The target is a bacterial PIN domain-containing protein.

Target sequence: MKLPCQTVFVDTSFLVALLRRNDSDHAKALTLYQRVKAEKVRKMTSEYVLLELGNGLSRLGVRRLAVDFFNQIYQDNRFEIVPATTVLFTEALALFKARPDKEWGLVDCTSFIIMQKYKVDTALSADHHFRQAGFCTLLLED

The starting design, a 66-residue minibinder, has the sequence: MTKEEKQAILELIRKLAYNNLQKSAGVANDSGLSEEEKLAKAKYYFGKAVAFNKAARIYKKWIREQ

The site spans helices and loops of the target. It combines the nonpolar Leu95, Ala98, Trp104, Phe112 and Ile113 with the polar Gln116, the charged Lys119 and Asp121, and loops around Pro100 and Gly134. The binder meets it with two helices.

Each design is made from, and compared with, the best so far, called the parent. All structures and outcomes are computational predictions, and none comes from an assay.

## Design 1: Arg14 and Ala17

Arg14→Glu + Ala17→Met is predicted to weaken binding greatly. In the parent, these first-helix residues lie against target Lys119 and graze target Gln116, respectively. The variant cannot be placed reliably on the target, so no new contacts explain the loss.

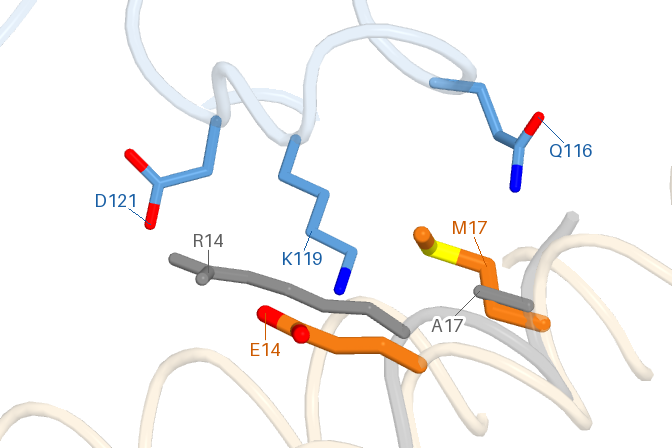
Arg14→Glu + Ala17→Met near target Gln116, Lys119 and Asp121, with old side chains gray, new ones orange and target residues blue. Here and below, any dashes link polar atoms that lie close in one sampled model; a bond that most other predictions lack is treated as absent in the text.

## Design 2: Leu39 and Lys60

With Leu39→Phe + Lys60→Asn, the modelled interface deteriorates sharply, leaving no dependable binding mode. On the parent's second helix, Leu39 rests on target Pro100 and Asp101, and Lys60 forms a salt bridge with target Asp121. Neutral asparagine cannot keep that charge pair, and phenylalanine may fit the loop poorly.

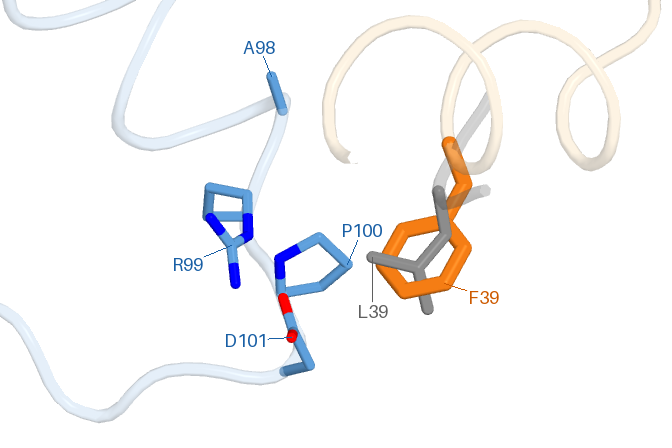
Leu39→Phe beside target Ala98, Arg99, Pro100 and Asp101.

## Design 3: Lys60 and Arg64

Predicted binding is much weaker after Lys60→Glu + Arg64→Asn, and the binder's position becomes uncertain. Arg64 only brushes target Pro4 in the parent, whereas Lys60 pairs with target Asp121. Glutamate would turn that attraction into repulsion, a plausible cause, although both substitutions remove positive charge.

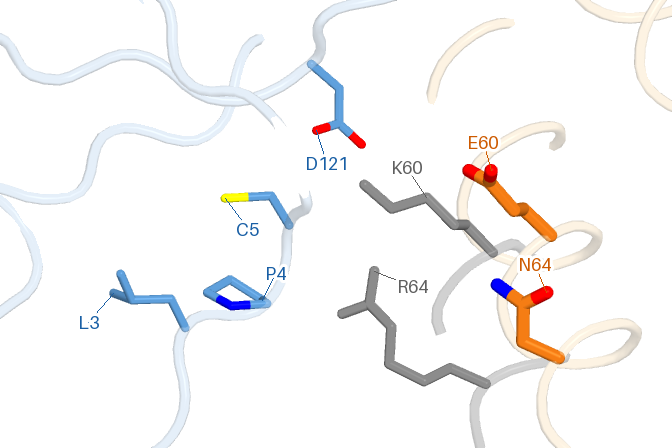
Lys60→Glu + Arg64→Asn near target Pro4 and Asp121.

## Design 4: Ala28 and Val50

Ala28→Leu + Val50→His causes a large deterioration in the modelled interface. The parent's Ala28 sits against target Lys97 and Ala98, and Val50 against target Gly134. Contacts involving alanine and glycine bring backbones close, so larger side chains may not fit, though no trustworthy complex emerges to show this.

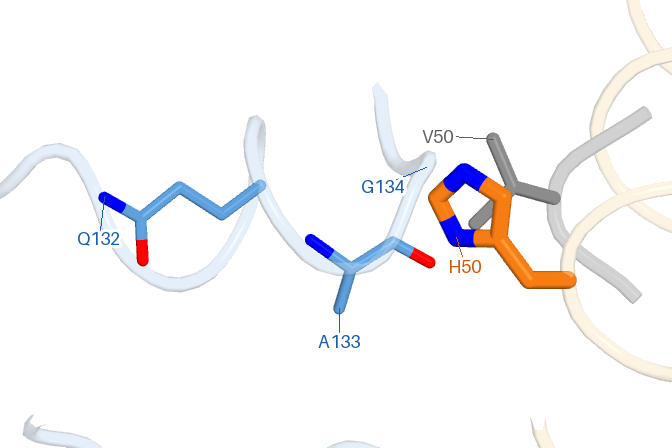
Val50→His beside target Gln132, Ala133 and Gly134.

## Design 5: Val50 and Asn53

Val50→Ile + Asn53→Glu is expected to weaken binding severely, and the arrangement of the chains is unresolved. Isoleucine adds bulk where valine meets target Gly134. Glutamate replaces a neutral amide, hydrogen-bonded to target Gln116, with a longer, charged group that cannot donate a hydrogen bond. Either could be responsible.

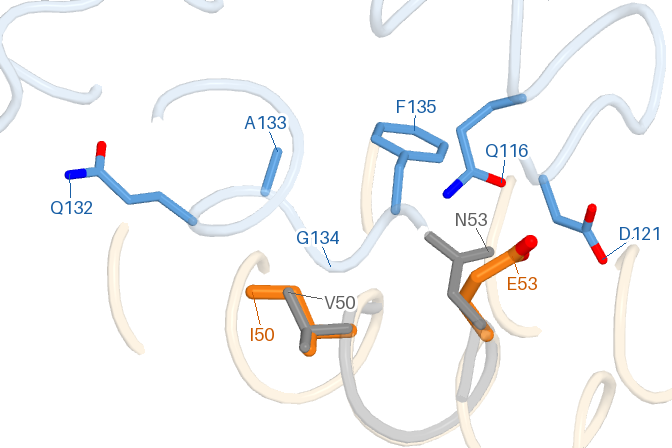
Val50→Ile + Asn53→Glu near target Gln116, Asp121 and Gly134.

## Design 6: Leu39 and Arg64

The modelled interface is far poorer with Leu39→Tyr + Arg64→Thr, and no credible docking remains. Threonine is probably too short to retain arginine's light contact with target Pro4. Tyrosine, like phenylalanine earlier, puts a rigid ring where leucine meets target Pro100 and Asp101, which may crowd the loop.

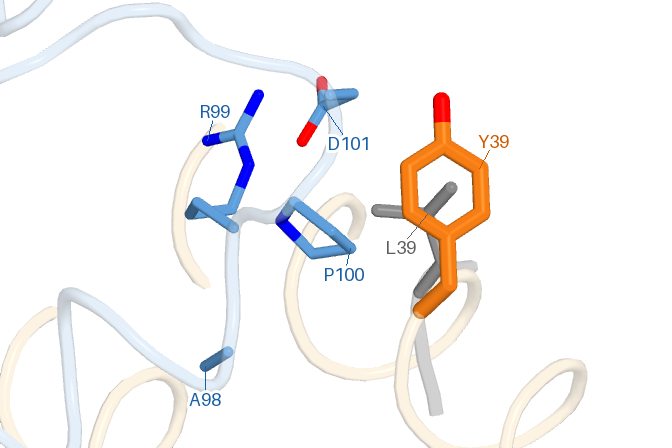
Leu39→Tyr beside target Pro100 and Asp101.

## Design 7: Arg14 and Leu21

Arg14→Tyr + Leu21→Phe is predicted to strengthen binding. On the first helix, Phe21 keeps leucine's contacts with target Leu95, Ile113 and Gln116 and also reaches Phe112, apparently filling this largely nonpolar patch more completely. Tyr14 lies against target Lys119 as arginine does, but without bringing like charges together. Their contributions cannot be separated, and both pass into the new parent.

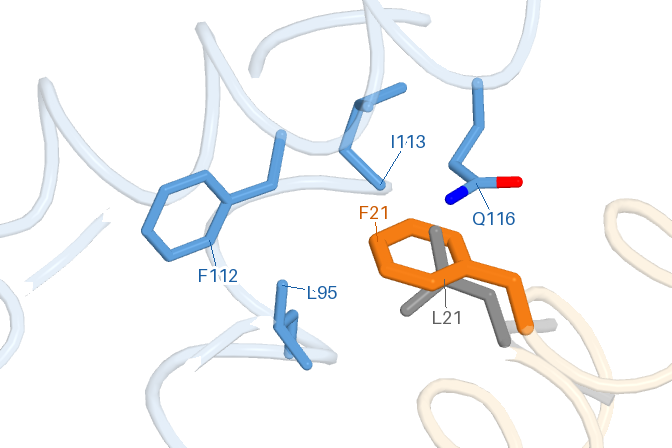
Leu21→Phe among target Leu95, Phe112, Ile113 and Gln116.

## Design 8: Ala28 and Phe46

After Ala28→Tyr + Phe46→Glu, predicted binding falls steeply and the complex is ill defined. The parent's Phe46, on the second helix, covers target Leu95, Trp104 and Ala133, a nonpolar surface where burying a carboxylate should be costly. Tyrosine may also overfill alanine's space beside target Lys97 and Ala98.

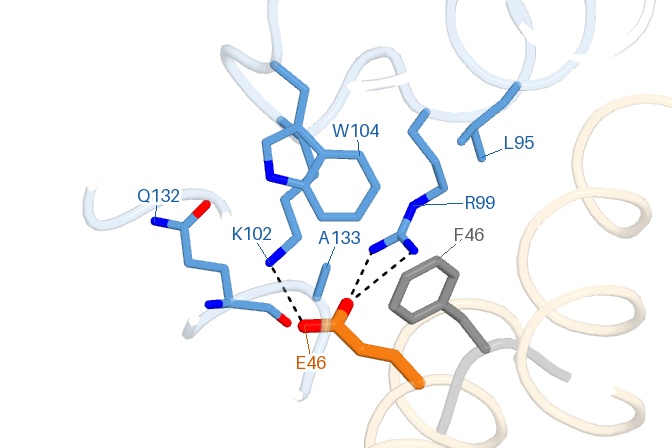
Phe46→Glu near target Leu95, Trp104 and Ala133.

## Design 9: Ala25 and Arg57

The modelled interface deteriorates with Ala25→Asn + Arg57→Tyr. Ala25 touches target Ala94 and Leu95, but asparagine keeps only Leu95, perhaps because a polar amide suits this surface poorly. Tyr57 retains arginine's contacts with target Asp121 and Cys136 and adds Pro4, while giving up a positive charge near the aspartate. Binder Arg64 shifts its hydrogen bond from the backbone of target Pro4 to that of Leu3.

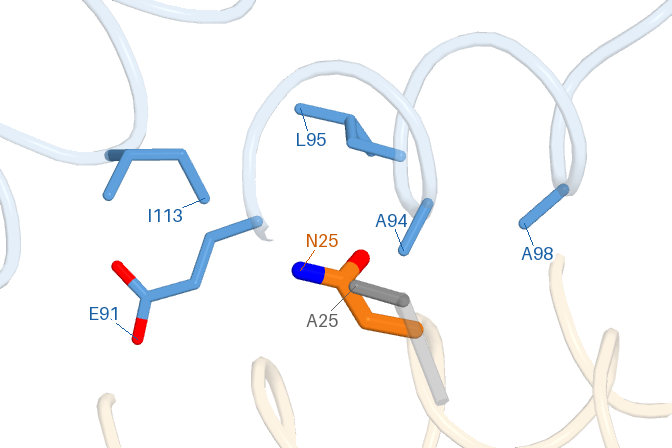
Ala25→Asn beside target Ala94 and Leu95.

## Design 10: Tyr18 and Leu39

Tyr18→Lys + Leu39→Tyr is predicted to weaken binding greatly, with no reliable placement of the binder. Tyr18 lies along target Gln116 and Lys117 in the parent, so lysine would trade a broad ring for a possibly repulsive charge. Tyrosine also again replaces the leucine beside target Asp101.

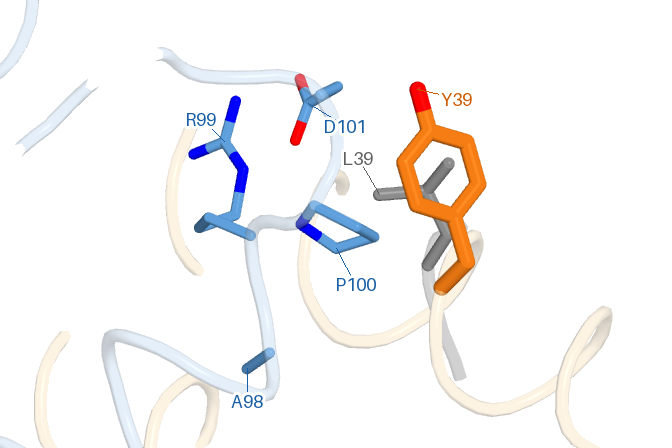
Leu39→Tyr near target Ala98, Arg99, Pro100 and Asp101.

## Design 11: Phe21 and Arg57

A large loss of predicted binding follows Phe21→Ala + Arg57→Phe. The resulting geometry is uncertain, but alanine could hardly cover target Leu95, Phe112, Ile113 and Gln116 as the ring does. Phe57 also removes the positive charge beside target Asp121.

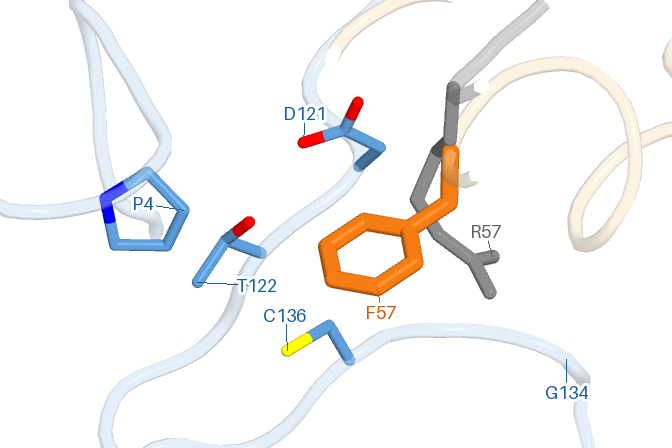
Arg57→Phe near target Pro4, Asp121 and Cys136.

## Design 12: Tyr14 and Phe21

With Tyr14→Glu + Phe21→Leu, the modelled interface deteriorates sharply. Leu21 no longer reaches target Phe112. Glu14 still touches target Lys119 but forms no salt bridge, and binder Glu11 loses its own bridge to that lysine. An opposite charge nearby therefore does not guarantee a new pairing.

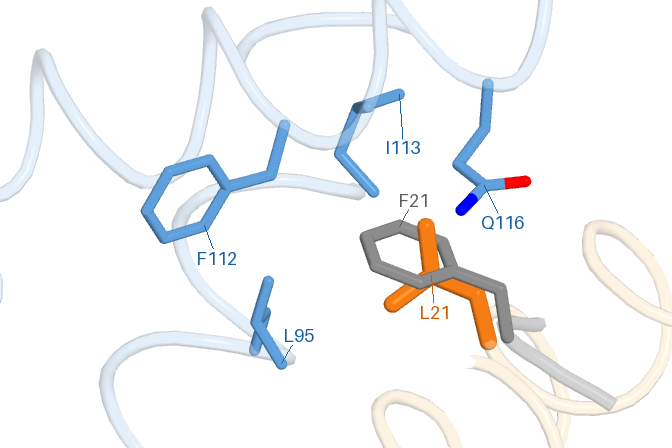
Phe21→Leu among target Leu95, Phe112, Ile113 and Gln116.

## Design 13: Asn20 and Asn53

Asn20→Trp + Asn53→Glu makes predicted binding much weaker and leaves the binding mode in doubt. In the parent, Asn20 has no consistent target contact, and Asn53 only skims target Gln116 and Phe135. These contacts explain little, but a second loss involving Glu53 suggests that an acid is unwelcome there.

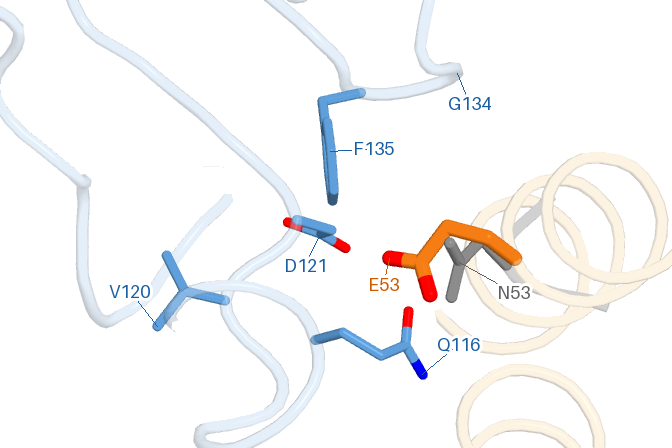
Asn53→Glu near target Gln116, Asp121 and Phe135.

## Design 14: Lys6 and Ala49

Lys6→His + Ala49→Lys is predicted to strengthen binding greatly. Position 6 makes no lasting target contact before or after. Neither does Ala49, but the longer Lys49 reaches from the second helix to hydrogen-bond with target Gln116 and the backbone of Ala133. Binder Arg57 gains a hydrogen bond to the backbone of target Gly134, while binder Arg64 loses its bond to target Pro4. The new bonds plausibly explain the gain, although neither substitution is tested alone. Both carry into the new parent.

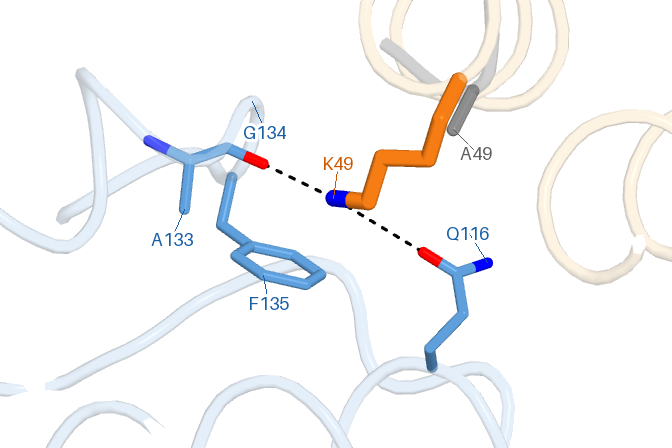
Ala49→Lys beside target Gln116, Ala133, Gly134 and Phe135.

## Design 15: Leu39 and Lys49

Predicted binding weakens with Leu39→Ala + Lys49→Arg. Arg49 preserves lysine's hydrogen bonds and also leans on target Gln116, whereas Ala39 loses leucine's hold on target Pro100 and Asp101. The lost loop contact is the more evident explanation, but a cost from arginine cannot be excluded.

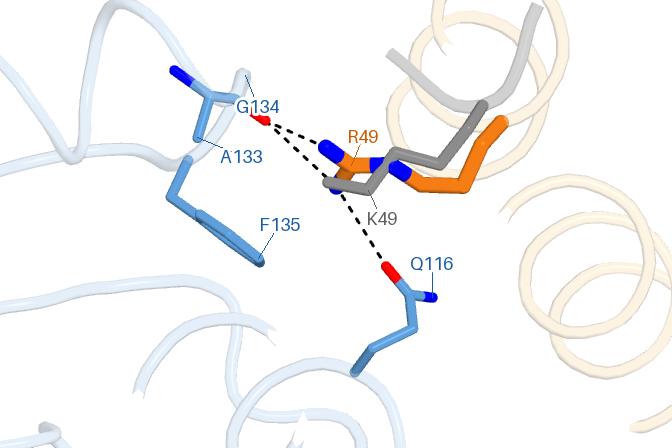
Lys49→Arg beside target Gln116 and Ala133.

## Design 16: Ala17 and Ala42

The modelled interface deteriorates severely with Ala17→Val + Ala42→Val. Val17 grazes target Gln116 as alanine does, and Val42 adds target Arg99 to the existing Ala98 contact. Elsewhere, binder Asn53 gains contact with target Gly134, but binder Glu11 and Tyr14 lose their packing against target Lys119, as does binder Tyr18 against target Gln116. The branched side chains may wedge the first helix away.

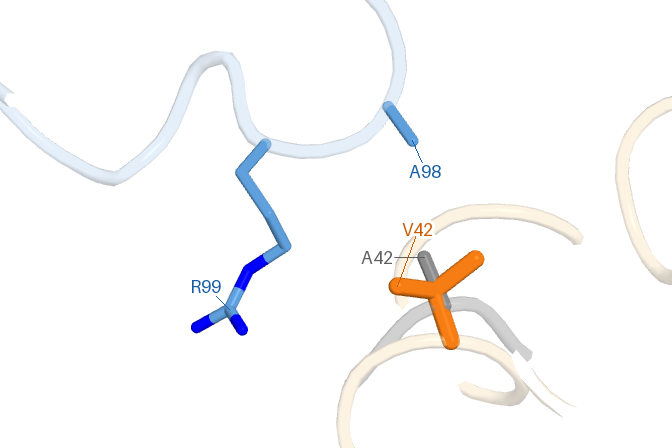
Ala42→Val beside target Ala98 and Arg99.

## What the target wants from a binder

The best overall is design 14, which carries Lys6→His + Arg14→Tyr + Leu21→Phe + Ala49→Lys. Its interface is confidently modelled, and it is predicted to bind far more strongly than the starting design.

Final sequence: MTKEEHQAILELIYKLAYNNFQKSAGVANDSGLSEEEKLAKAKYYFGKKVAFNKAARIYKKWIREQ

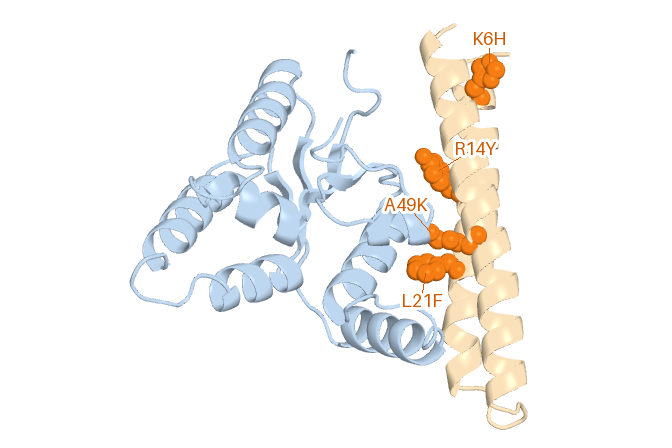
The final complex, with the target pale blue, the binder pale orange and side chains that differ from the start as orange spheres.

Because substitutions come in pairs, preferences at single positions remain inferences. The predictions favor an aromatic core, with binder Phe21 and Phe46 covering the nonpolar surface around target Leu95, and binder Tyr14 and Tyr18 lying along the target's lysines. Close approaches appear to need compact binder residues: alanine at 17, 25, 28 and 42, and valine at 50. Leucine at 39 seems best matched to the target's Pro100 loop.

Around this core, the predictions favor a long hydrogen-bond donor, Lys49, reaching target Gln116 and Ala133, with neutral Asn53 alongside. Binder Arg57 and Lys60 complement target Asp121, and binder Glu11 pairs with target Lys119. The same predictions argue against glutamate at binder positions 14, 46, 53 and 60, aromatic rings at 39, smaller side chains at 21 or 39, and added bulk where the chains already meet closely.